User: How can a nanobody grip a surface where positive and negative charges lie among nonpolar side chains? The target is an XRE family transcriptional regulator from Hyphomicrobiales, possibly just one domain of it.

Target sequence: MSETGQTDSAKTAARAADTLGLRLRQLRQDQEMSIAALAKRSGVPASTISKIENGLLKPSLVNAINLATALDANLGFLLDRTRTRHARYSVVRRNQRGRRSFPEMALVLEDLSSGFVPGLLESRIGTIGPGSHSGEEYMTHPGEELAHVLAGRLTYDIDGSVVEIGQGDSLHFGSDTPHRWYNDGDAPAEVLWVFSDGLSF

Starting nanobody: EVQLVESGGGVVQPGGSLRLSCVASRIGYTLNLMAWYRQTPGNQRDWLATITYSGFTFYADSVKGRFTVSRDNAKNTVYLQMNSLRPEDTALYYCRDLRYDYWGQGTLVTVSS

Computed backbone of the complex, before any changes:
């Protein structure tokens, strides 16, 4: 069970946000990787990486995933997240979900499971504004991804195969396949996402 | 079947403000992912704003900065605050439950001098 004092959770989240650029630089330098080499491996522009490392830019969701994957690092470690002690079960109440906004993508993610160990599954509710997309660049990450549409519709491009899913539909794929998504509908979409291999945010 | 009920429409001068409300007719029905739309005669309904249960909001460019969607979950009510109203905002305004595709009957807003 995740034991969150409001103060402890807020302190952890604030510290993680403050240190992301430093941790990114440390991970890159530990692997003796130049910014140019990381840009090549991740598909994130070198100027963007430099700004992120210097604290001048908060990374997009796609950039954070691609950078963590290119560095063979868990996204949660990059953000300096603490794990809770193992418990038999965990309950996340509707009004106590962890939340993250990605305004550049018009995306809100709400955590449905937090800190559960062994952590084989991660699940989130995503709300995606109309006309929004994950980015022009494909994402990859280890494991599997399932997307179930609760409202609206969402279109995936999975390595060039375009698949539209609507309310009640489910899409399941190996997430090491290059993929991106977009909402070309006229209203926000609401999606239940489940990831294997702990794509932690 | 759930019926959504809008209220608060009326006649207002340009530059004025109105606040619309949306409730559900069924006792025990919880409003979830809620949106506001508007429609002028002969046109499709246009999406304006959406609010999640937890209070995150999304806006169409046409109303961003002038309209604010909000909710009071204890009262199971969603609101649309419309400021700096213009004649082109004259329309029938609907709330919609996006999860189950329920619509209200609409409330008329008229902006005229």
């Amino acid at each position: 069970m995740s034991e969150t004092g409001q103060t402890d959770s807020a302190k952890t989240a604030a510290r993680a946000a403050d240190t992301l650029g430093l941790r990114l630089r440390q991970l890159r330098q530990d692997q003796e990787m130049s910014i140019a080499a990381l840009a090549k491996r991740s598909g994130v522009p070198a100027s963007t990486i430099s700004k992120i490392e210097n604290g001048l830019l908060k990374p997009s969701l796609v950039n954070a995933i691609n950078l963590a994957t290119a560095l063979d690092a868990n996204l949660g470690f990059l953000l300096d997240r603490t794990r809770t002690r193992h418990a038999r079960y965990s309950v996340v109440r509707r009004n106590q979900r962890g939340r993250r906004s990605f305004p550049e993508m018009a995306l809100v993610l709400e955590d449905l499971s937090s800190g559960f160990v062994p952590g084989l599954l991660e699940s989130r509710i995503g709300t995606i504004g109309p006309g929004s997309h994950s980015g022009e660049e494909y994402m990859t990450h280890p494991g599997e991804e399932l997307a179930h549409v609760l409202a609206g519709r969402l279109t995936y491009d999975i390595d060039g195969s375009v698949v539209e899913i609507g309310q009640g539909d489910s899409l399941h794929f190996g997430s090491d396949t290059p993929h991106r998504w977009y909402n070309d509908g006229d209203a926000p979409a609401e999606v239940l996402w489940v990831f294997s291999d702990g794509l932690s945010f | 079947e759930v019926q959504l009920v809008e209220s608060g429409g009326g006649v207002v001068q340009p530059g004025g403000s109105l606040r619309l409300s949306c409730v559900a007719s069924r006792i025990g029905y919880t409003l979830n992912l809620m949106a506001w739309y508007r429609q002028t005669p002969g046109n499709q309904r246009d999406w304006l704003a959406t609010i999640t249960y937890s209070g995150f909001t999304f806006y169409a460019d046409s109303v961003k900065g002038r309209f604010t969607v909000s909710r009071d979950n204890a009262k199971n009510t969603v609101y649309l605050q419309m400021n700096s109203l213009r004649p082109e905002d004259t329309a029938l305004y609907y709330c919609r439950d996006l999860r189950y595709d329920y619509w209200g009957q609409g409330t008329l807003v008229t902006v005229s001098s």

Expert: It has to complement both charge and shape across several strands and loops. The site holds the target's basic R94 and R99, acidic E110 and E190, and nonpolar V108, L150 and P188. Numbering runs sequentially along each chain, without an antibody scheme. All structures and binding effects here are computed, and none is measured in a laboratory.

User: The opening round is N32→R in the binder's CDR1, where asparagine hydrogen-bonds to target R94. What happens?

Expert: Predicted binding is weaker, so the starting design remains the running best. The variant has no reliable pose, but placing a positive charge beside R94 plausibly causes repulsion.

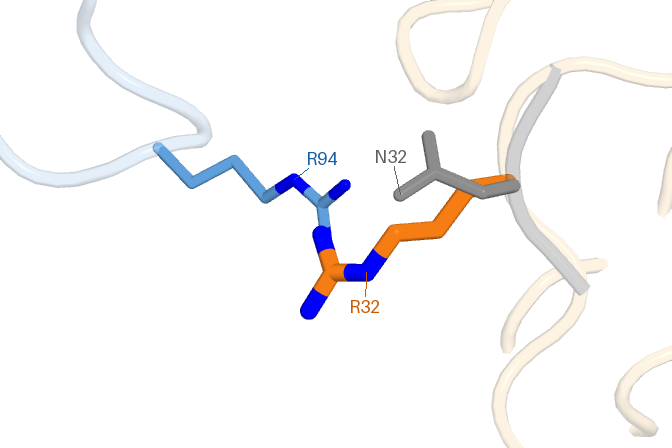
N32→R overlaid on the earlier pose near target R94, with the old side chain gray, the new one orange and target residues blue. Only one of the repeated predictions is pictured each time, with dashes for its possible hydrogen bonds; the text follows the consensus of the predictions, so the two can differ.

User: What about S54→R with F58→Y in CDR2? Binder S54 touches target R99 and hydrogen-bonds to E110, while binder F58 rests against target A106, T127, G129 and P188.

Expert: The pair is predicted to impair binding and is dropped. Without a dependable pose, neither replacement can be singled out. Arginine might repel target R99, or the tyrosine hydroxyl might fit poorly.

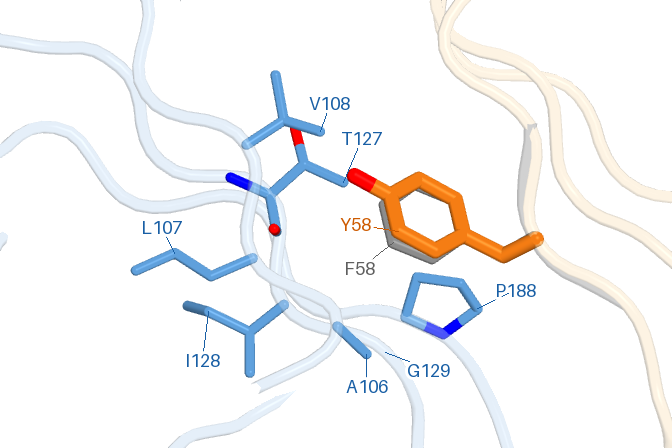
F58→Y overlaid on the earlier pose, near target A106, T127, G129 and P188.

User: And N32→D with S54→T? The old binder residues hydrogen-bond to target R94 and E110, respectively.

Expert: This brings a large predicted gain and becomes the running best. D32 forms a salt bridge with R94. T54 keeps the bond to E110 and makes a backbone hydrogen bond with target R99, while binder Y53 gains contact with target N95. Charge pairing and a better-seated CDR2 could both contribute, but this round cannot separate them.

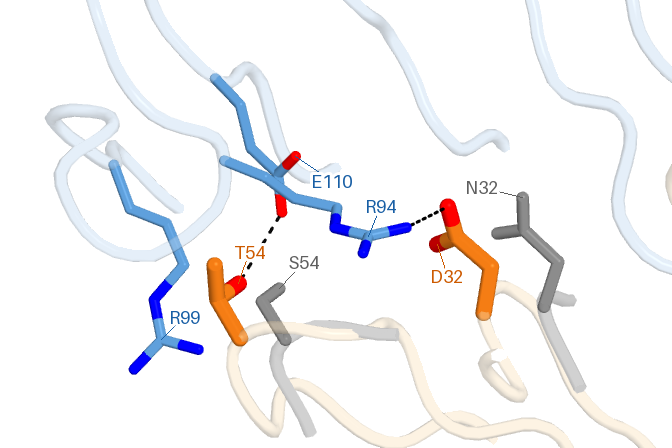
S54→T and N32→D with target R94, R99 and E110.

User: Binder L31, in CDR1, has no consistent contact with the target. What does L31→P do?

Expert: It is predicted to be beneficial and joins the running best. Proline makes no lasting contact either, so contacts do not explain the result. Its ring restricts the backbone and may hold the loop in a useful shape.

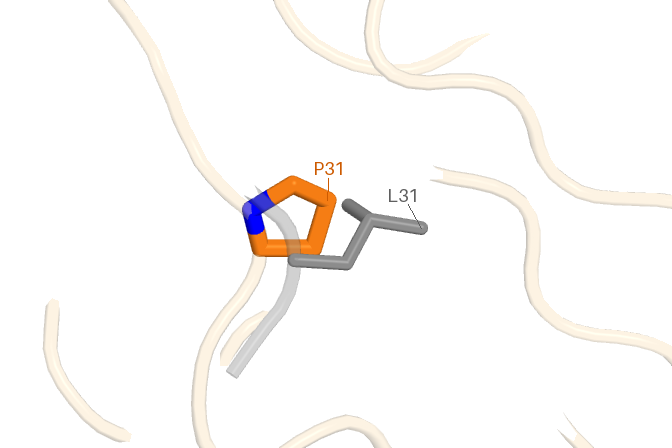
L31→P, with no target residue close enough to be drawn.

User: Next door, binder T30 only grazes target R94. How does T30→I fare?

Expert: The replacement is predicted to be neutral, and threonine stays. Isoleucine does lie against R94, but that extra contact apparently adds little.

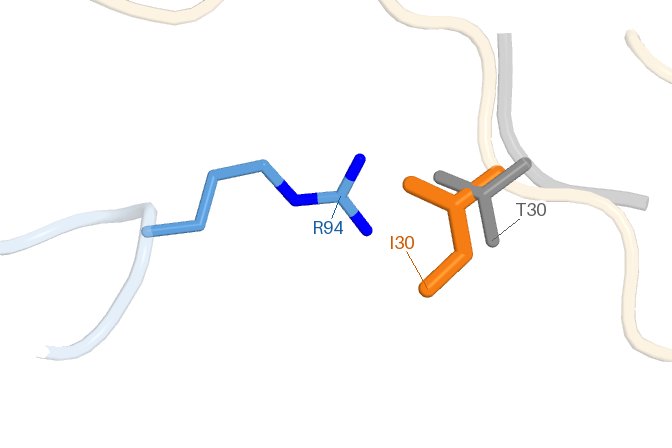
T30→I beside target R94.

User: Take T50→L with G55→L in CDR2. Binder T50 sits against target P188, and binder G55 just brushes target R99.

Expert: Predicted binding is much weaker, and the running best is unchanged. No convincing pose emerges. Leucine could crowd P188, or losing glycine could strain the CDR2 turn; either might be responsible.

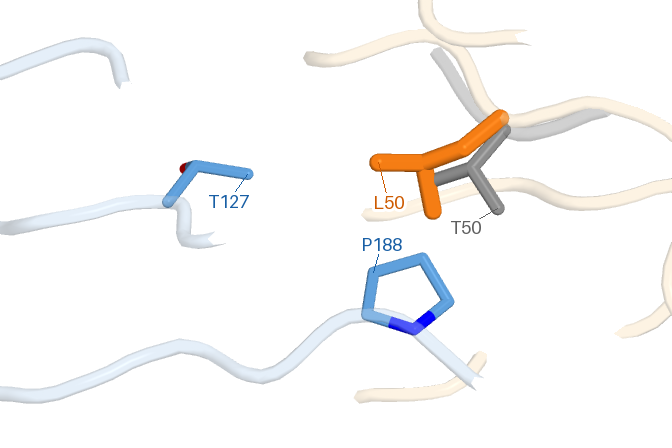
T50→L near target T127 and P188.

User: What about F58→R alone? The binder's phenyl ring covers target A106, T127, G129 and P188.

Expert: That is a large predicted loss, so F58 stays. The variant cannot be placed with confidence. This patch is uncharged and largely nonpolar, so it probably offers arginine little in return for shedding water.

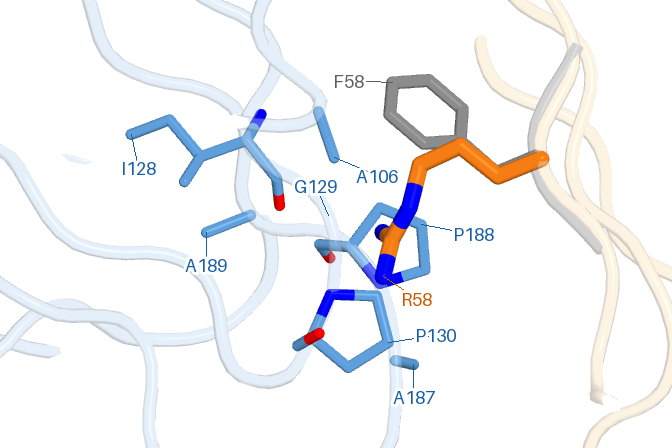
F58→R overlaid on the earlier pose, near target A106, G129, P130 and P188.

User: The binder has its own R99, in CDR3. It touches target L150, makes a backbone hydrogen bond with Q167 and forms a salt bridge with E190. What follows from R99→S?

Expert: It is predicted to be strongly deleterious and is not kept. Serine retains the Q167 bond and hydrogen-bonds to E190, and binder F58 picks up target V108. However, the salt bridge and L150 contact disappear, suggesting that a short, neutral side chain cannot substitute for arginine.

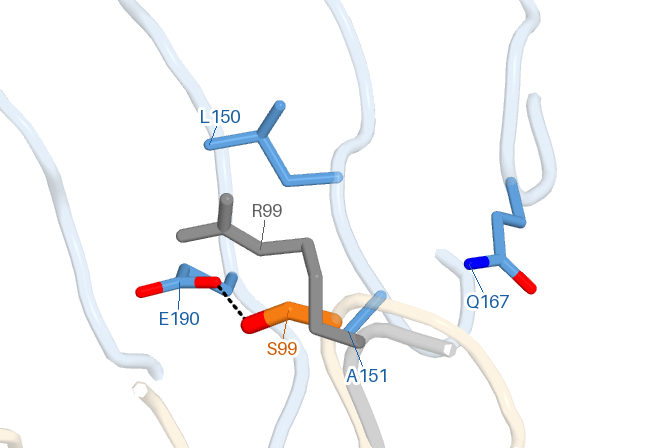
Binder R99→S with target L150, A151, Q167 and E190.

User: And R99→Q, replacing that same binder arginine beside target L150, Q167 and E190?

Expert: Predicted binding is again much weaker, so arginine remains. Glutamine preserves only the backbone bond with Q167. Both variants keep that bond, which points to arginine's charge and reach as the missing features.

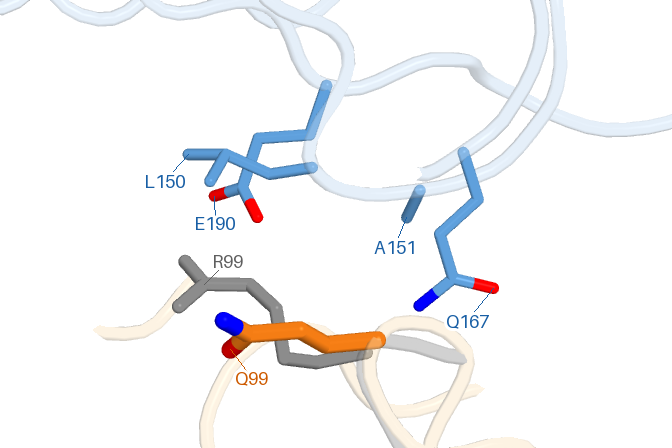
Binder R99→Q with target L150, A151, Q167 and E190.

User: Binder L33, in CDR1, lies against target E190. How does L33→R turn out?

Expert: It is predicted to impair binding severely, and leucine is retained. There is no trustworthy pose to inspect. Although E190 is acidic, it already pairs with binder R99, and a second arginine may be hard to accommodate.

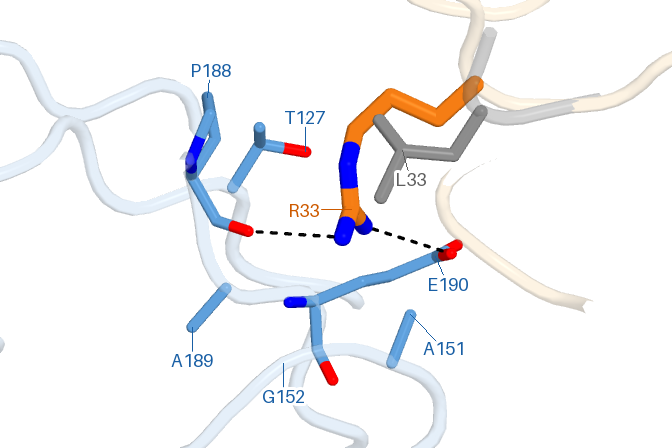
L33→R near target T127, A151, P188 and E190.

User: In CDR3, binder L98 makes only glancing contact with target A151, Q167 and P188. What about L98→M?

Expert: Predicted binding is stronger, and M98 enters the running best. Methionine settles against P188, while binder F58 loses contact with target A106. The flexible, unbranched side chain probably reaches the proline ring more easily than leucine does.

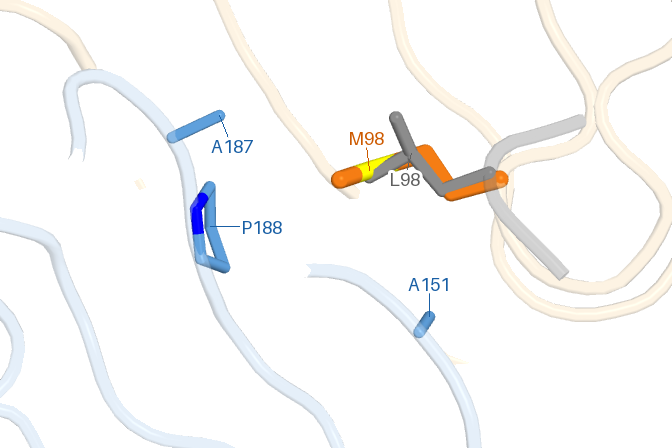
L98→M with target A151, A187 and P188.

User: Consider F56→Y with F58→L. In the running best, binder F56 touches target S101 and V108, and binder F58 touches target T127, G129 and P188.

Expert: Together they are predicted to be deleterious, so both phenylalanines stay. Y56 keeps its contacts and adds target R99 and L107. L58 touches A106 and P188 but gives up T127 and G129. Losing the broad ring at 58 may outweigh the additions, though neither replacement is isolated.

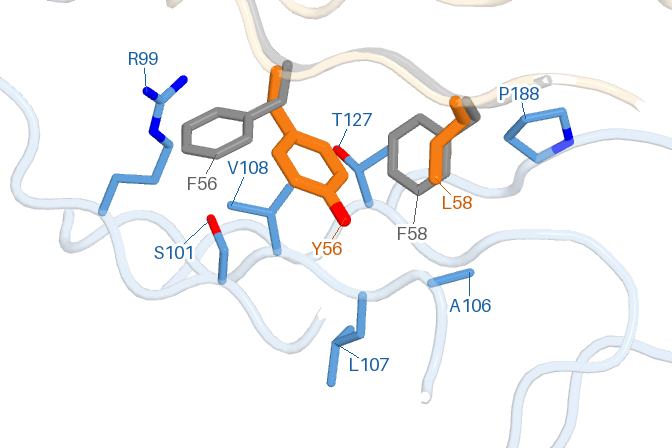
F56→Y and F58→L with target R99, S101, A106, L107, V108, T127 and P188.

User: What of T54→I with F56→I? Binder T54 hydrogen-bonds to target R99 and E110, and binder F56 lies on target S101 and V108.

Expert: The result is a predicted loss, and the pair is set aside. I54 still touches R99 and E110 but makes neither hydrogen bond. I56 contacts target R99 and V108 and loses S101. The missing hydroxyl, the missing ring or both could account for it.

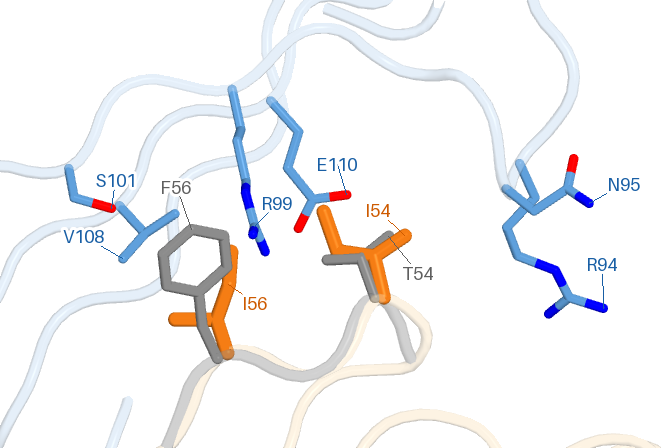
T54→I and F56→I with target R99, S101, V108 and E110.

User: How about F58→K with R99→L? Binder F58 covers target T127, G129 and P188, and binder R99 engages target L150, Q167 and E190.

Expert: Predicted binding is far weaker, leaving the running best as it is. The pose is too uncertain to read. Lysine brings charge to a largely nonpolar patch, and leucine cannot form a salt bridge with E190. Both concerns fit earlier rounds, but their shares are unknown.

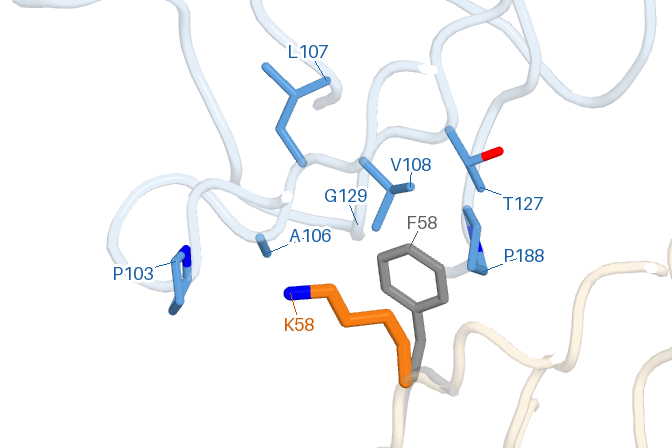
F58→K overlaid on the earlier pose, near target A106, T127, G129 and P188.

User: What does L33→N do, where the binder's leucine rests on target E190?

Expert: It is predicted to be highly deleterious and is not carried forward. Asparagine still touches E190 and hydrogen-bonds to it and to target T127. Binder T30 gains a backbone hydrogen bond with target R94, and binder F58 regains A106, but binder R99 now lies near the like-charged target R97.

The new bonds may not repay the cost of taking polar groups out of water. Together with the arginine result, this suggests that position 33 prefers a nonpolar side chain.

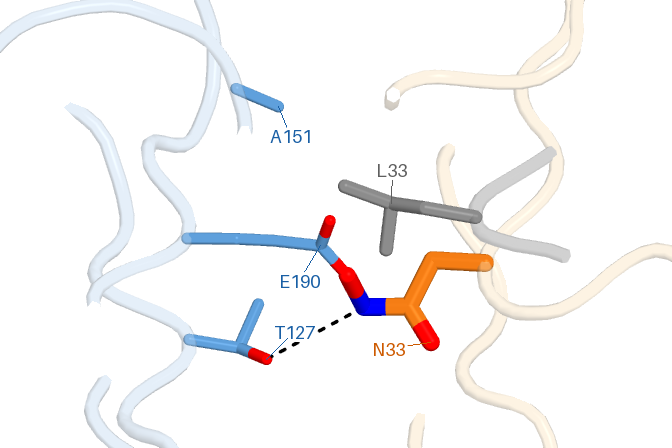
L33→N with target T127, A151 and E190.

User: And D32→N? Binder D32 forms a salt bridge with target R94 and also sits near the like-charged E190.

Expert: This replacement is predicted to impair binding, so aspartate stays. Asparagine only skims R94. Since the two side chains are similar in size, the attraction to R94 probably outweighs any repulsion from E190. This supports a contribution from D32 to the earlier paired gain, without settling that of T54.

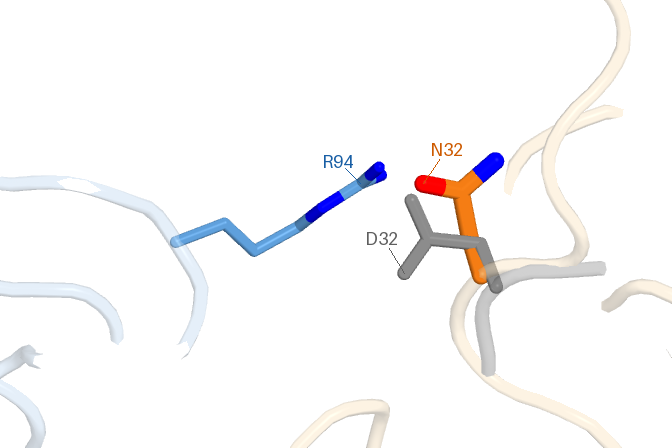
D32→N beside target R94.

User: Which design comes out best overall?

Expert: The one carrying L31→P, N32→D, S54→T and L98→M. Its predicted binding is much stronger than that of the starting nanobody, and its interface is modelled with confidence.

Final sequence: EVQLVESGGGVVQPGGSLRLSCVASRIGYTPDLMAWYRQTPGNQRDWLATITYTGFTFYADSVKGRFTVSRDNAKNTVYLQMNSLRPEDTALYYCRDMRYDYWGQGTLVTVSS

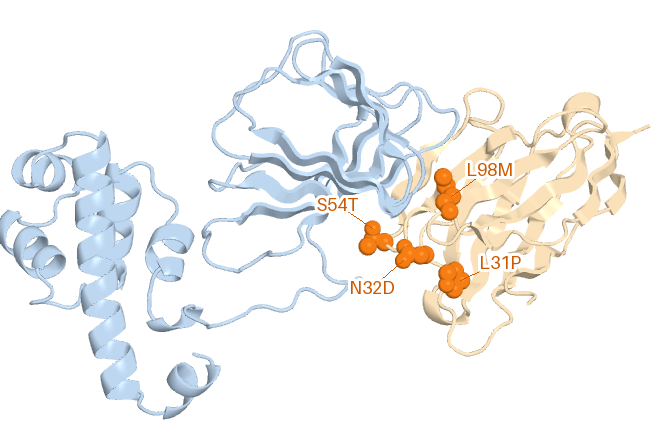
The whole final complex, with the target pale blue, the binder pale orange and side chains that differ from the start as orange spheres.

User: So what does this target want from a binder?

Expert: The predictions favor two specific charge pairs: an acidic side chain at binder position 32 facing target R94, and arginine at binder position 99 reaching target E190 and L150. They also favor nonpolar packing, with leucine at 33 against E190, phenylalanine at 58 across T127, G129 and P188, and methionine at 98 on P188. Proline is preferred to leucine at 31, perhaps for loop shape.

The evidence is less direct for threonine at 54, bonded to target R99 and E110, phenylalanine at 56 on target V108, and small residues at 50 and 55, since these change only in pairs. Binder W47, T52 and Y53 also contact the target but are never varied.

The predictions argue against positive charge at binder positions 32, 33 or 58, a polar replacement for L33, and a neutral one for the binder's R99. Extra contacts alone are no guarantee of a predicted gain, even when they are hydrogen bonds.